Q: What is the target, and where does the binder sit on it?

A: It is a RelE/ParE family toxin from a type II toxin-antitoxin system of Duganella. The binder, an antibody Fv, covers an N-terminal strand and two helices and reaches the C-terminal tail. All structures and binding outcomes here are predicted, not measured.

Q: The target sequence is: MTLPITFDPAATADVVDAVHWYEGQRKGLGARFYAEMTRVVKLAAAHPLRYPLTQSDIRRISLHRFPYSIYFRVEPKRLVVLAVFHARRNPSRLTP

The starting binder is: VH: QVQLQESGPGLVAPSQSLSITCTVSGFPLRYYAINWVRQPPGKGLEWLGMIPPMDFVNYNSALKSRLSISKDNSKSQVFLKMNSLHTDDTARYYCARFNRKGMDYWGQGTTVTVSS VL: DIVLTQSPASLSASVGETVTITCRASGNIYGRFAWYQQKQGKSPQLLVYYASKLADGVPSRFSGSGSGTQYSLKINSLQPDDFGSYYCQHSYGTITFGGGTKLEIK

Modelled complex:
Amino acid sequence: MTLPITFDPAATADVVDAVHWYEGQRKGLGARFYAEMTRVVKLAAAHPLRYPLTQSDIRRISLHRFPYSIYFRVEPKRLVVLAVFHARRNPSRLTP
Amino acid sequence: QVQLQESGPGLVAPSQSLSITCTVSGFPLRYYAINWVRQPPGKGLEWLGMIPPMDFVNYNSALKSRLSISKDNSKSQVFLKMNSLHTDDTARYYCARFNRKGMDYWGQGTTVTVSS
Amino acid sequence: DIVLTQSPASLSASVGETVTITCRASGNIYGRFAWYQQKQGKSPQLLVYYASKLADGVPSRFSGSGSGTQYSLKINSLQPDDFGSYYCQHSYGTITFGGGTKLEIK
């Protein structure tokens, strides 16, 4: 059973900025980023405990075609996306 | 040019429902987040909710049971519905675009008065 | 949810003065913090994001600072156009505004 997905406001902002940036690089690339990000979040929600912890109760899943990772927490009734970061970015804002 | 414009009913009776439309232009709604914020007369700003590109709507927890936010990307419109209105729901209602910089563009707002 | 306590609620000042508005969070918000200005009868406008970065077109006499639970907006050399209301806002876990500060001409 797939957990319901919630995005933290900061993670929503990460997605908006990434889509905007990729669309500025090439028409349609933002749409491809969005589609892969959505597919990967849904994969995490279907198998939430399969992905490794990075710190405390936060897990990570990486996109295949883009150098981004999705950071999320598994709660009893939902999956919460906390950040959508470029692979080289410091995840310090995830520290509890 | 980025623009947001709210359109609402003006006057609504208590216990009825409020529907407001935010029409956007100058950016593709599909890939942006839109917030709803209200301001009662003479009072501060209150966040109501946010609809992100991913259709995972966030609501103000105190109001969640009465709120519904939806959108139509093809029309560049975002919709706010609030049920079971009370006179305390009288306010100016804003929609605002959201990104990493915060709420960078706001509509001019539309005033809704809840009165008998 | 993390609550913002904004102070003062109102402030009178003269053109040319320097003022500071503060905002305290009930828990760590990790710099996910913004300031907005609202002139009488107008929509709010973004001034500061990420606690200290100025939004496009905002004069350098505005500055934001802070981290953890304590944040400030400083306005140097007040201009007539600066009078109005100011709101802090965090976006950690949820979105919440402070109660506002009304800055009035003395």
């Amino acid at each position: 059973m797939t957990l319901p997905i919630t995005f933290d406001p900061a993670a929503t902002a990460d997605v908006v900025d990434a889509v905007h940036w990729y669309e500025g690089q090439r028409k349609g690339l933002g749409a491809r980023f969005y589609a892969e990000m959505t597919r990967v979040v849904k994969l995490a929600a279907a198998h939430p405990l399969r992905y490794p912890l990075t710190q405390s109760d936060i897990r990570r899943i990486s996109l295949h075609r883009f150098p981004y990772s999705i950071y999320f927490r598994v709660e009893p009734k939902r999956l919460v996306v906390l950040a959508v970061f470029h692979a080289r970015r410091n995840p310090s804002r995830l520290t509890p | 040019q980025v623009q947001l414009q709210e359109s609402g009913p003006g006057l609504v009776a208590p216990s009825q429902s409020l529907s407001i439309t935010c029409t956007v232009s100058g950016f593709p709604l599909r890939y942006y987040a839109i917030n709803w914020v209200r301001q009662p007369p003479g009072k501060g700003l209150e966040w109501l909710g946010m609809i992100p590109p991913m259709d995972f709507v966030n609501y103000n927890s105190a109001l969640k049971s009465r709120l519904s936010i939806s959108k139509d990307n093809s029309k560049s419109q975002v919709f706010l519905k609030m049920n079971s209105l009370h006179t305390d729901d009288t306010a100016r209602y804003y929609c605002a675009r959201f990104n990493r910089k915060g709420m960078d563009y706001w509509g001019q707002g539309t005033t809704v008065t809840v009165s008998s | 949810d993390i609550v913002l306590t904004q102070s003062p609620a109102s402030l009178s000042a003269s053109v040319g003065e320097t003022v500071t508005i503060t905002c305290r969070a009930s828990g760590n918000i990790y710099g996910r913090f913004a300031w907005y200005q609202q002139k009488q009868g107008k929509s709010p406008q973004l001034l500061v994001y990420y606690a200290s970065k100025l939004a496009d077109g905002v004069p350098s006499r505005f500055s934001g600072s802070g981290s953890g639970t304590q944040y400030s907006l400083k306005i140097n050399s007040l201009q007539p156009d600066d009078f109005g209301s100011y709101y802090c806002q965090h976006s950690y876990g949820t979105i919440t505004f402070g109660g506002g500060t009304k800055l009035e001409i003395k």

How are residues identified?

A: Numbering is sequential along each chain. Binder residues are marked heavy-chain or light-chain, and unmarked ones are the target's. Each step modifies the parent, the best design so far.

Q: The first step is Y to L at heavy-chain position 31, which rests on V19 and A31, and I to G at light-chain position 95, which rests on P9. Does that damage binding?

A: It does; predicted binding suffers, so the parent stays. Both new residues only graze the target, suggesting too little bulk remains.

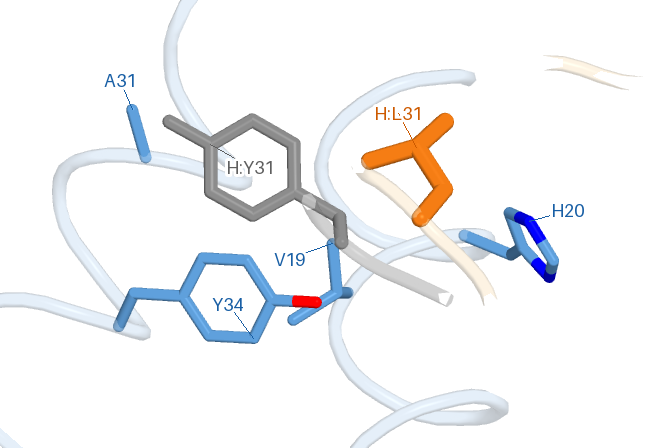
Heavy-chain Y to L at position 31, old side chain gray and new orange, with target V19, H20, A31 and Y34 blue. Each close-up shows one of several predicted models, with close polar atoms joined by dashes; a bond that most other predictions lack is treated as absent in the text.

Q: Heavy-chain P52 touches T12, heavy-chain P53 touches V16 and Y34, and light-chain R32 salt-bridges D8. Is binding reinforced by P to K, P to Y and R to E, respectively?

A: No, it is predicted to be severely undermined. No reliable pose emerges, so contacts cannot explain why.

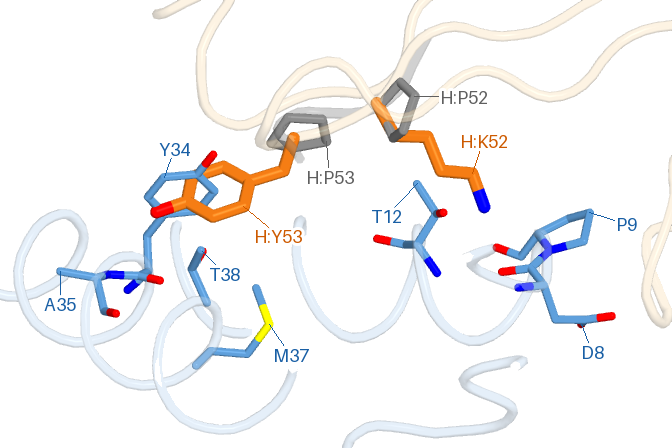
Heavy-chain P to K at position 52 and P to Y at 53, overlaid on the parent's pose near T12 and Y34.

Q: Weaker or stronger: heavy-chain Y to E at position 31, with F to L at position 56, which lies against I5 and F7?

A: Weaker, as modelled. The glutamate hydrogen-bonds to H20 but sits beside E23, and the leucine loses I5. Charge repulsion and reduced packing may both contribute.

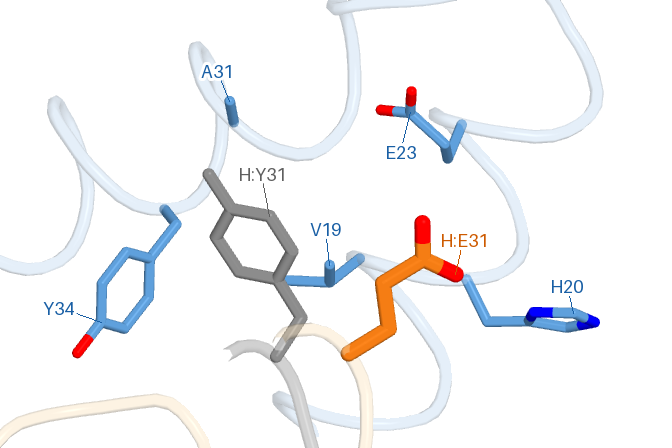
Heavy-chain Y to E at position 31, with V19, H20 and E23.

Q: Take heavy-chain Y to F at position 31, Y to N at 32, which contacts V16 and H20, and M to R at 50, which contacts P9 and T12. Better, worse or the same?

A: Predicted better, and this becomes the parent. The phenylalanine nestles among V19, E23, G30, A31 and Y34. The asparagine keeps a hydrogen bond to H20, and the arginine bonds to T12 and the F7 backbone. The ring's broader packing may help, but no replacement is isolated.

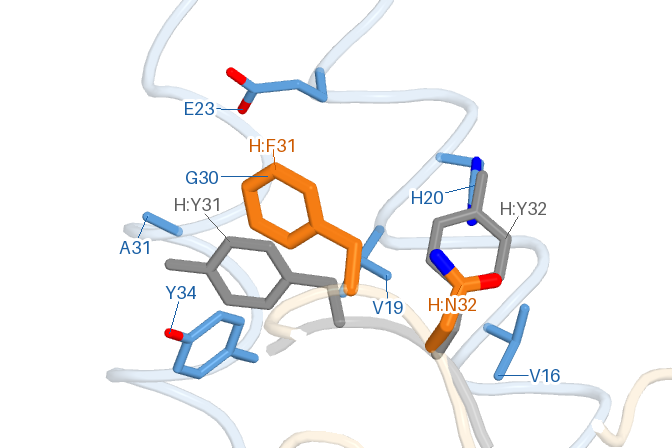
Heavy-chain Y to F at position 31 and Y to N at 32, with V19, H20 and Y34.

Q: Heavy-chain A33 brushes T12 and V16, and light-chain Y30 brushes P96. With A to I and Y to H there, where does the variant land?

A: Far below the parent in the prediction. The isoleucine presses on T12 and V16, but heavy-chain F31 loses Y34 and heavy-chain N58 loses its bond to F7. Added bulk may disturb the fit.

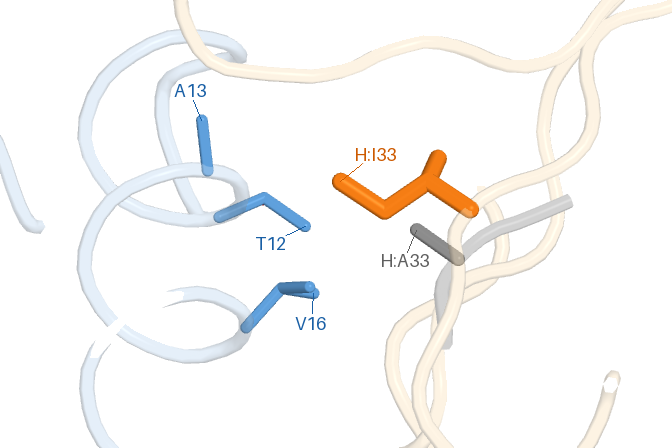
Heavy-chain A to I at position 33, with T12, A13 and V16.

Q: Heavy-chain R100 salt-bridges D14 and D17, while light-chain Y92 has no consistent contact. Do R to Y and Y to W there make a better or worse binder?

A: A much worse one, by prediction, with no dependable pose. Removing a positive charge beside two aspartates is a possible cause.

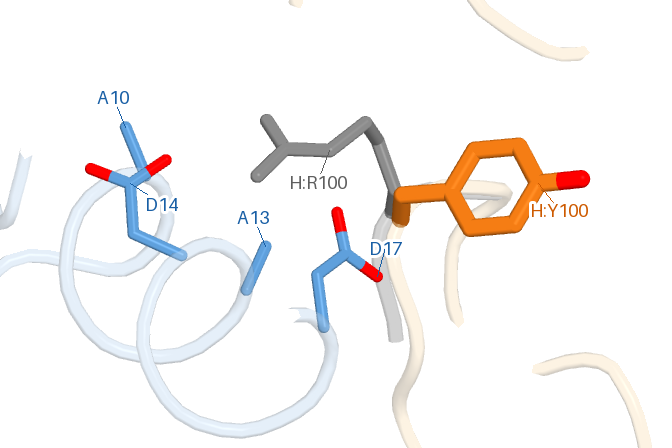
Heavy-chain R to Y at position 100, overlaid on the parent's pose near D14 and D17.

Q: Next is F to Y at heavy-chain position 56, now against I5, F7, T38 and K42, with Y to S at light-chain position 92. Is binding damaged?

A: It is; modelled binding suffers. The tyrosine keeps only I5 and F7, and the serine skims D8. A hydroxyl may suit this largely nonpolar patch poorly.

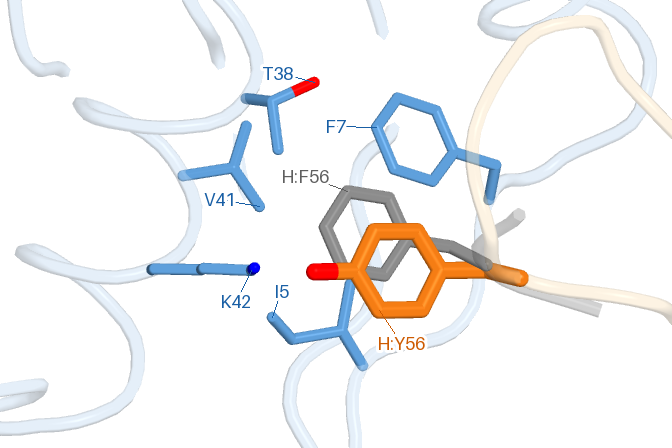
Heavy-chain F to Y at position 56, with I5, F7, T38 and K42.

Q: Is the interaction reinforced by heavy-chain N to W at position 32, which bonds to H20, and V to Y at 57, which has no regular partner?

A: No, it is expected to be badly undermined. The tryptophan loses that bond and hardly reaches V16, while heavy-chain F31 loses E23 and its backbone bond to H20. The large ring may unsettle its neighbour.

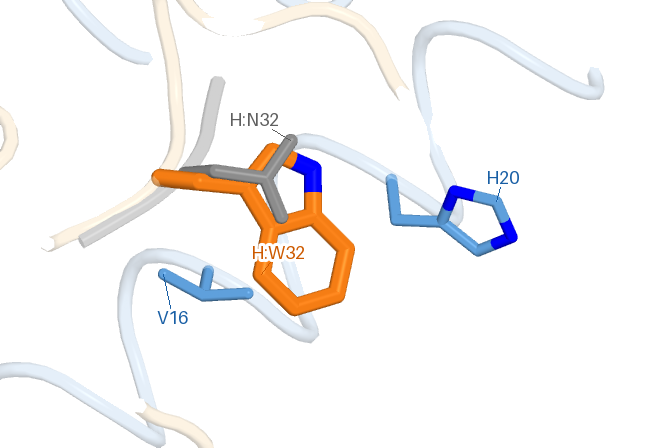
Heavy-chain N to W at position 32, with V16 and H20.

Q: Weaker or stronger: light-chain Y to D at the unengaged position 92, with G to S at 93, which grazes D8 and P9?

A: Much weaker in the model. Both new residues merely skim D8 and P9, and heavy-chain F31 loses Y34. An acid near D8 may be unfavorable, though the contacts hardly explain so large a drop.

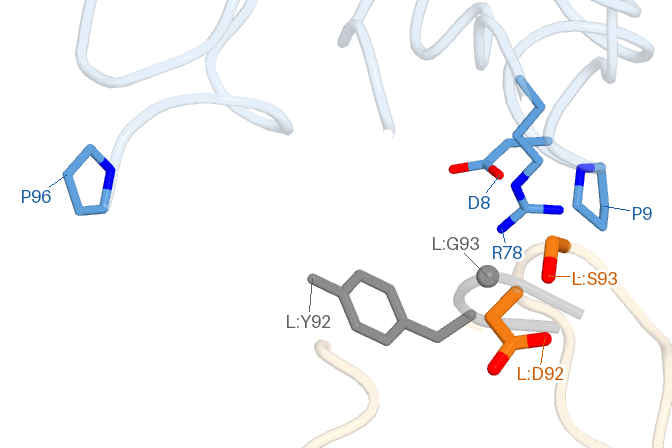
Light-chain Y to D at position 92 and G to S at 93, with D8 and P9.

Q: Consider heavy-chain R to S at position 30, which brushes Y34, and F to E at 31, between V19 and Y34, plus light-chain G to Q at 93. Better, worse or the same?

A: Predicted far worse, without a trustworthy pose. Trading a packed ring for an acid near E23 is a plausible cause.

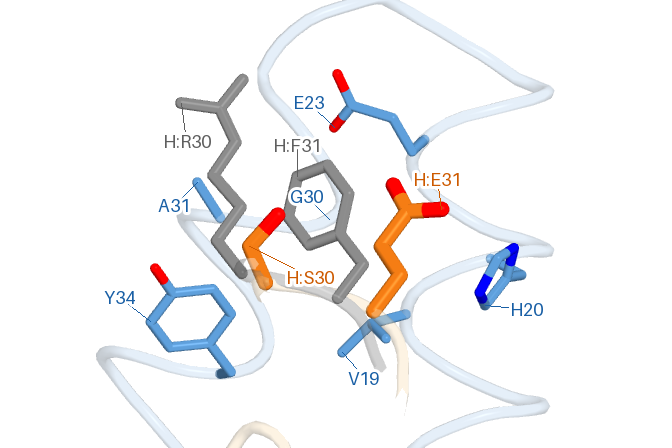
Heavy-chain R to S at position 30 and F to E at 31, overlaid on the parent's pose near E23 and Y34.

Q: Where does the design land with heavy-chain F to L at position 31, in that same pocket, and V to T at the unengaged position 57?

A: Below the parent, as computed. The pose shifts and the leucine rests only on V16, suggesting it cannot anchor the loop as the ring does.

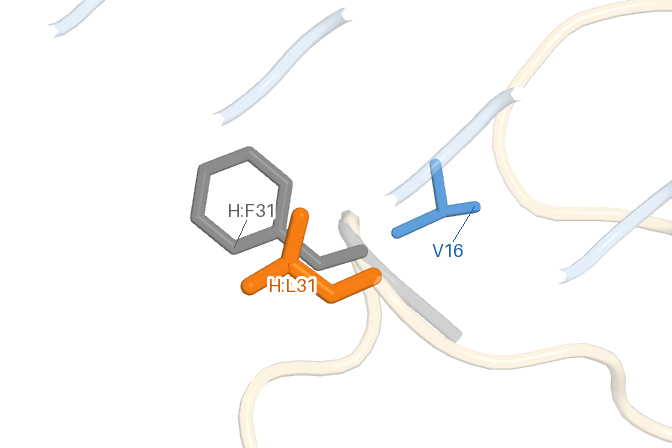
Heavy-chain F to L at position 31 near V16, with the parent overlaid on the new pose.

Q: Heavy-chain R50 touches P9 and bonds to F7 and T12, while light-chain G93 grazes D8 and P9. Do R to M and G to Q there make a better or worse binder?

A: A better one in the prediction, and both carry forward. The restored methionine covers P9 and T12, and the glutamine's backbone bonds to D8. Light-chain R32 and Y92 gain hydrogen bonds to target T95 and P96. Engaging that tail may outweigh the arginine's lost bonds.

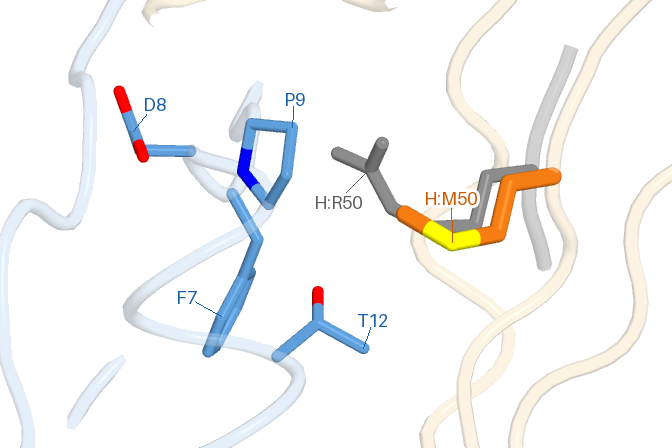
Heavy-chain R to M at position 50, with F7, P9 and T12.

Q: Is binding damaged by F to N at heavy-chain position 98, against P9, with R to F at light-chain position 32, which bonds to D8 and T95?

A: It is; predicted binding suffers. The asparagine finds no lasting contact, and the phenylalanine meets A10 and R93 instead. Lost P9 packing and lost polar bonds could each matter.

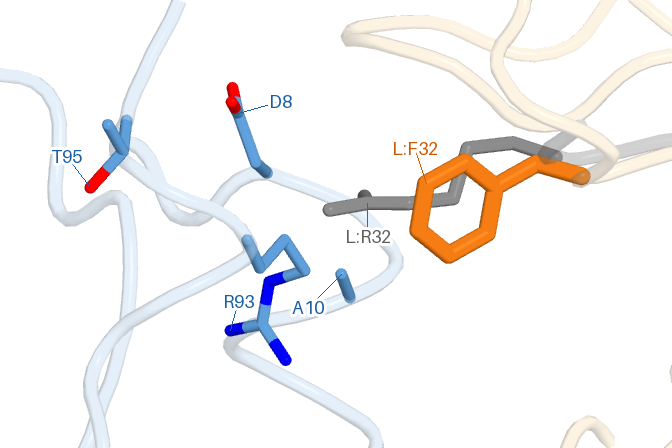
Light-chain R to F at position 32, with D8, A10, R93 and T95.

Q: Is the interaction reinforced by heavy-chain F to K at position 31, still between V19 and Y34, and P to E at 53, against V16?

A: No, it is predicted to be greatly undermined. The pose is uncertain, but charges probably suit these mostly nonpolar surfaces poorly.

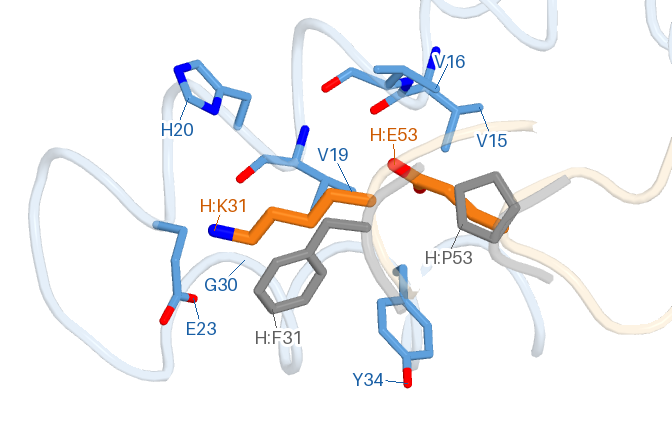
Heavy-chain F to K at position 31 and P to E at 53, overlaid on the parent's pose near V16, V19 and Y34.

Q: Weaker or stronger: F to I at heavy-chain position 31, with Y to P at light-chain position 92, which now contacts T95 and P96?

A: Weaker, as modelled. The isoleucine reaches V19, H20 and E23 but misses G30, A31 and Y34, and the proline gives up the tail. Either loss could be responsible.

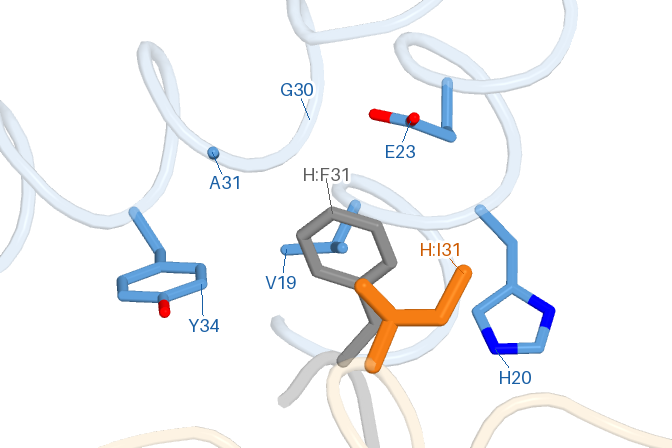
Heavy-chain F to I at position 31, with V19, E23, A31 and Y34.

Q: Take heavy-chain M to Q at position 54, against F7, V15 and M37, and F to L at 56, against I5, F7, T38 and K42. Better, worse or the same?

A: Predicted worse. Of those partners, each keeps only F7, although the glutamine adds Y34. This patch seems to prefer large hydrophobic side chains.

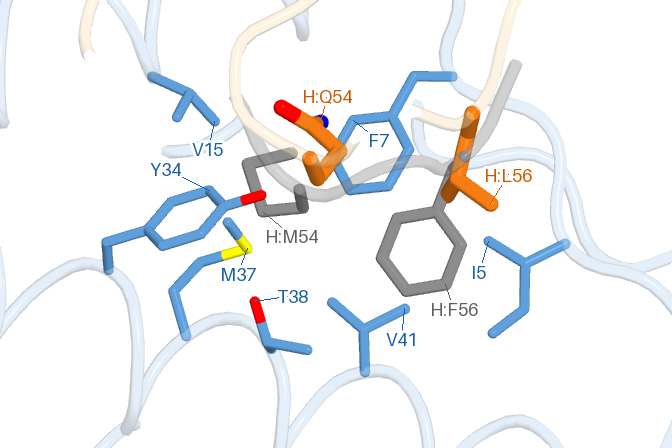
Heavy-chain M to Q at position 54 and F to L at 56, with I5, F7, V15 and M37.

Q: Where does the design land with heavy-chain R to A at position 30, which brushes Y34, and P to N at 52, which brushes T12?

A: Above the parent in the prediction, so it takes over. The alanine settles against Y34, and the asparagine packs against and hydrogen-bonds to T12. Either closer fit could account for the gain.

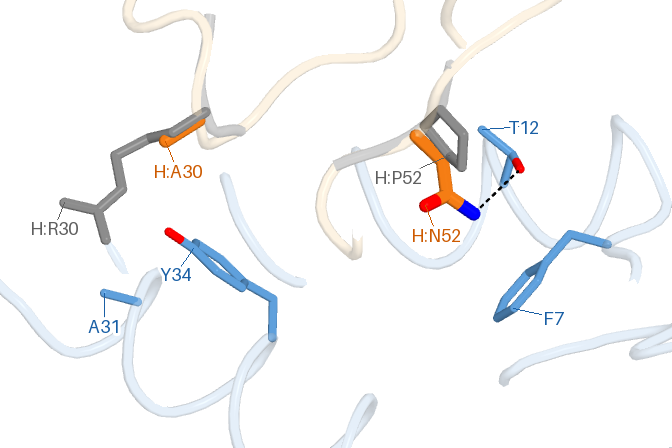
Heavy-chain R to A at position 30 and P to N at 52, with T12 and Y34.

Q: Do light-chain Y to I at position 30, against T95 and P96, and I to A at 95, against P9, make a better or worse binder?

A: Neither; predicted binding is comparable, and the parent stays. The isoleucine adds R93, the alanine scarcely reaches P9, and light-chain R32 loses its bonds to D8 and T95. Gains and losses may cancel.

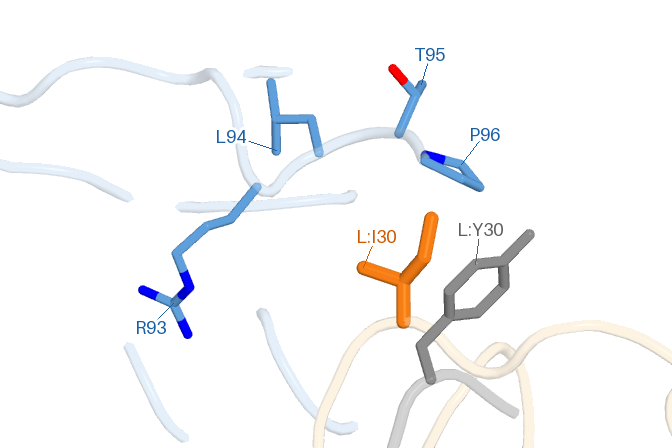
Light-chain Y to I at position 30, with R93, T95 and P96.

Q: Which design is best overall?

A: The current parent, predicted to bind far better than the start, with a confidently modelled interface: VH: QVQLQESGPGLVAPSQSLSITCTVSGFPLAFNAINWVRQPPGKGLEWLGMINPMDFVNYNSALKSRLSISKDNSKSQVFLKMNSLHTDDTARYYCARFNRKGMDYWGQGTTVTVSS VL: DIVLTQSPASLSASVGETVTITCRASGNIYGRFAWYQQKQGKSPQLLVYYASKLADGVPSRFSGSGSGTQYSLKINSLQPDDFGSYYCQHSYQTITFGGGTKLEIK

It carries heavy-chain R to A at position 30, Y to F at 31, Y to N at 32 and P to N at 52, plus light-chain G to Q at 93.

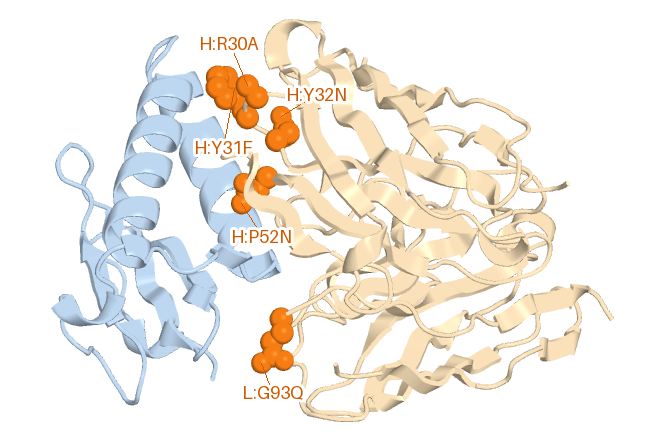
The final complex, target pale blue and binder pale orange, with side chains that differ from the start as orange spheres.

Q: What does this target want from a binder?

A: Replacements always come in groups here, so individual roles are inferred. The predictions favor a hydrophobic heavy-chain centre: phenylalanine at position 31 spanning V19 to Y34, methionine at 54 and phenylalanine at 56 around F7, and methionine at 50 and phenylalanine at 98 on P9. Around it, they favor a small heavy-chain residue at 30 and asparagines at 52 and 58, bonding to T12 and the F7 backbone. Light-chain R32, Y92 and Q93 add polar bonds to target D8 and the tail, while light-chain positions 30 and 95 look more tolerant.

The predictions disfavor designs with charged or aliphatic residues at heavy-chain 31, added bulk at heavy-chain 32 or 33, or replacements for heavy-chain P53, F56 or R100.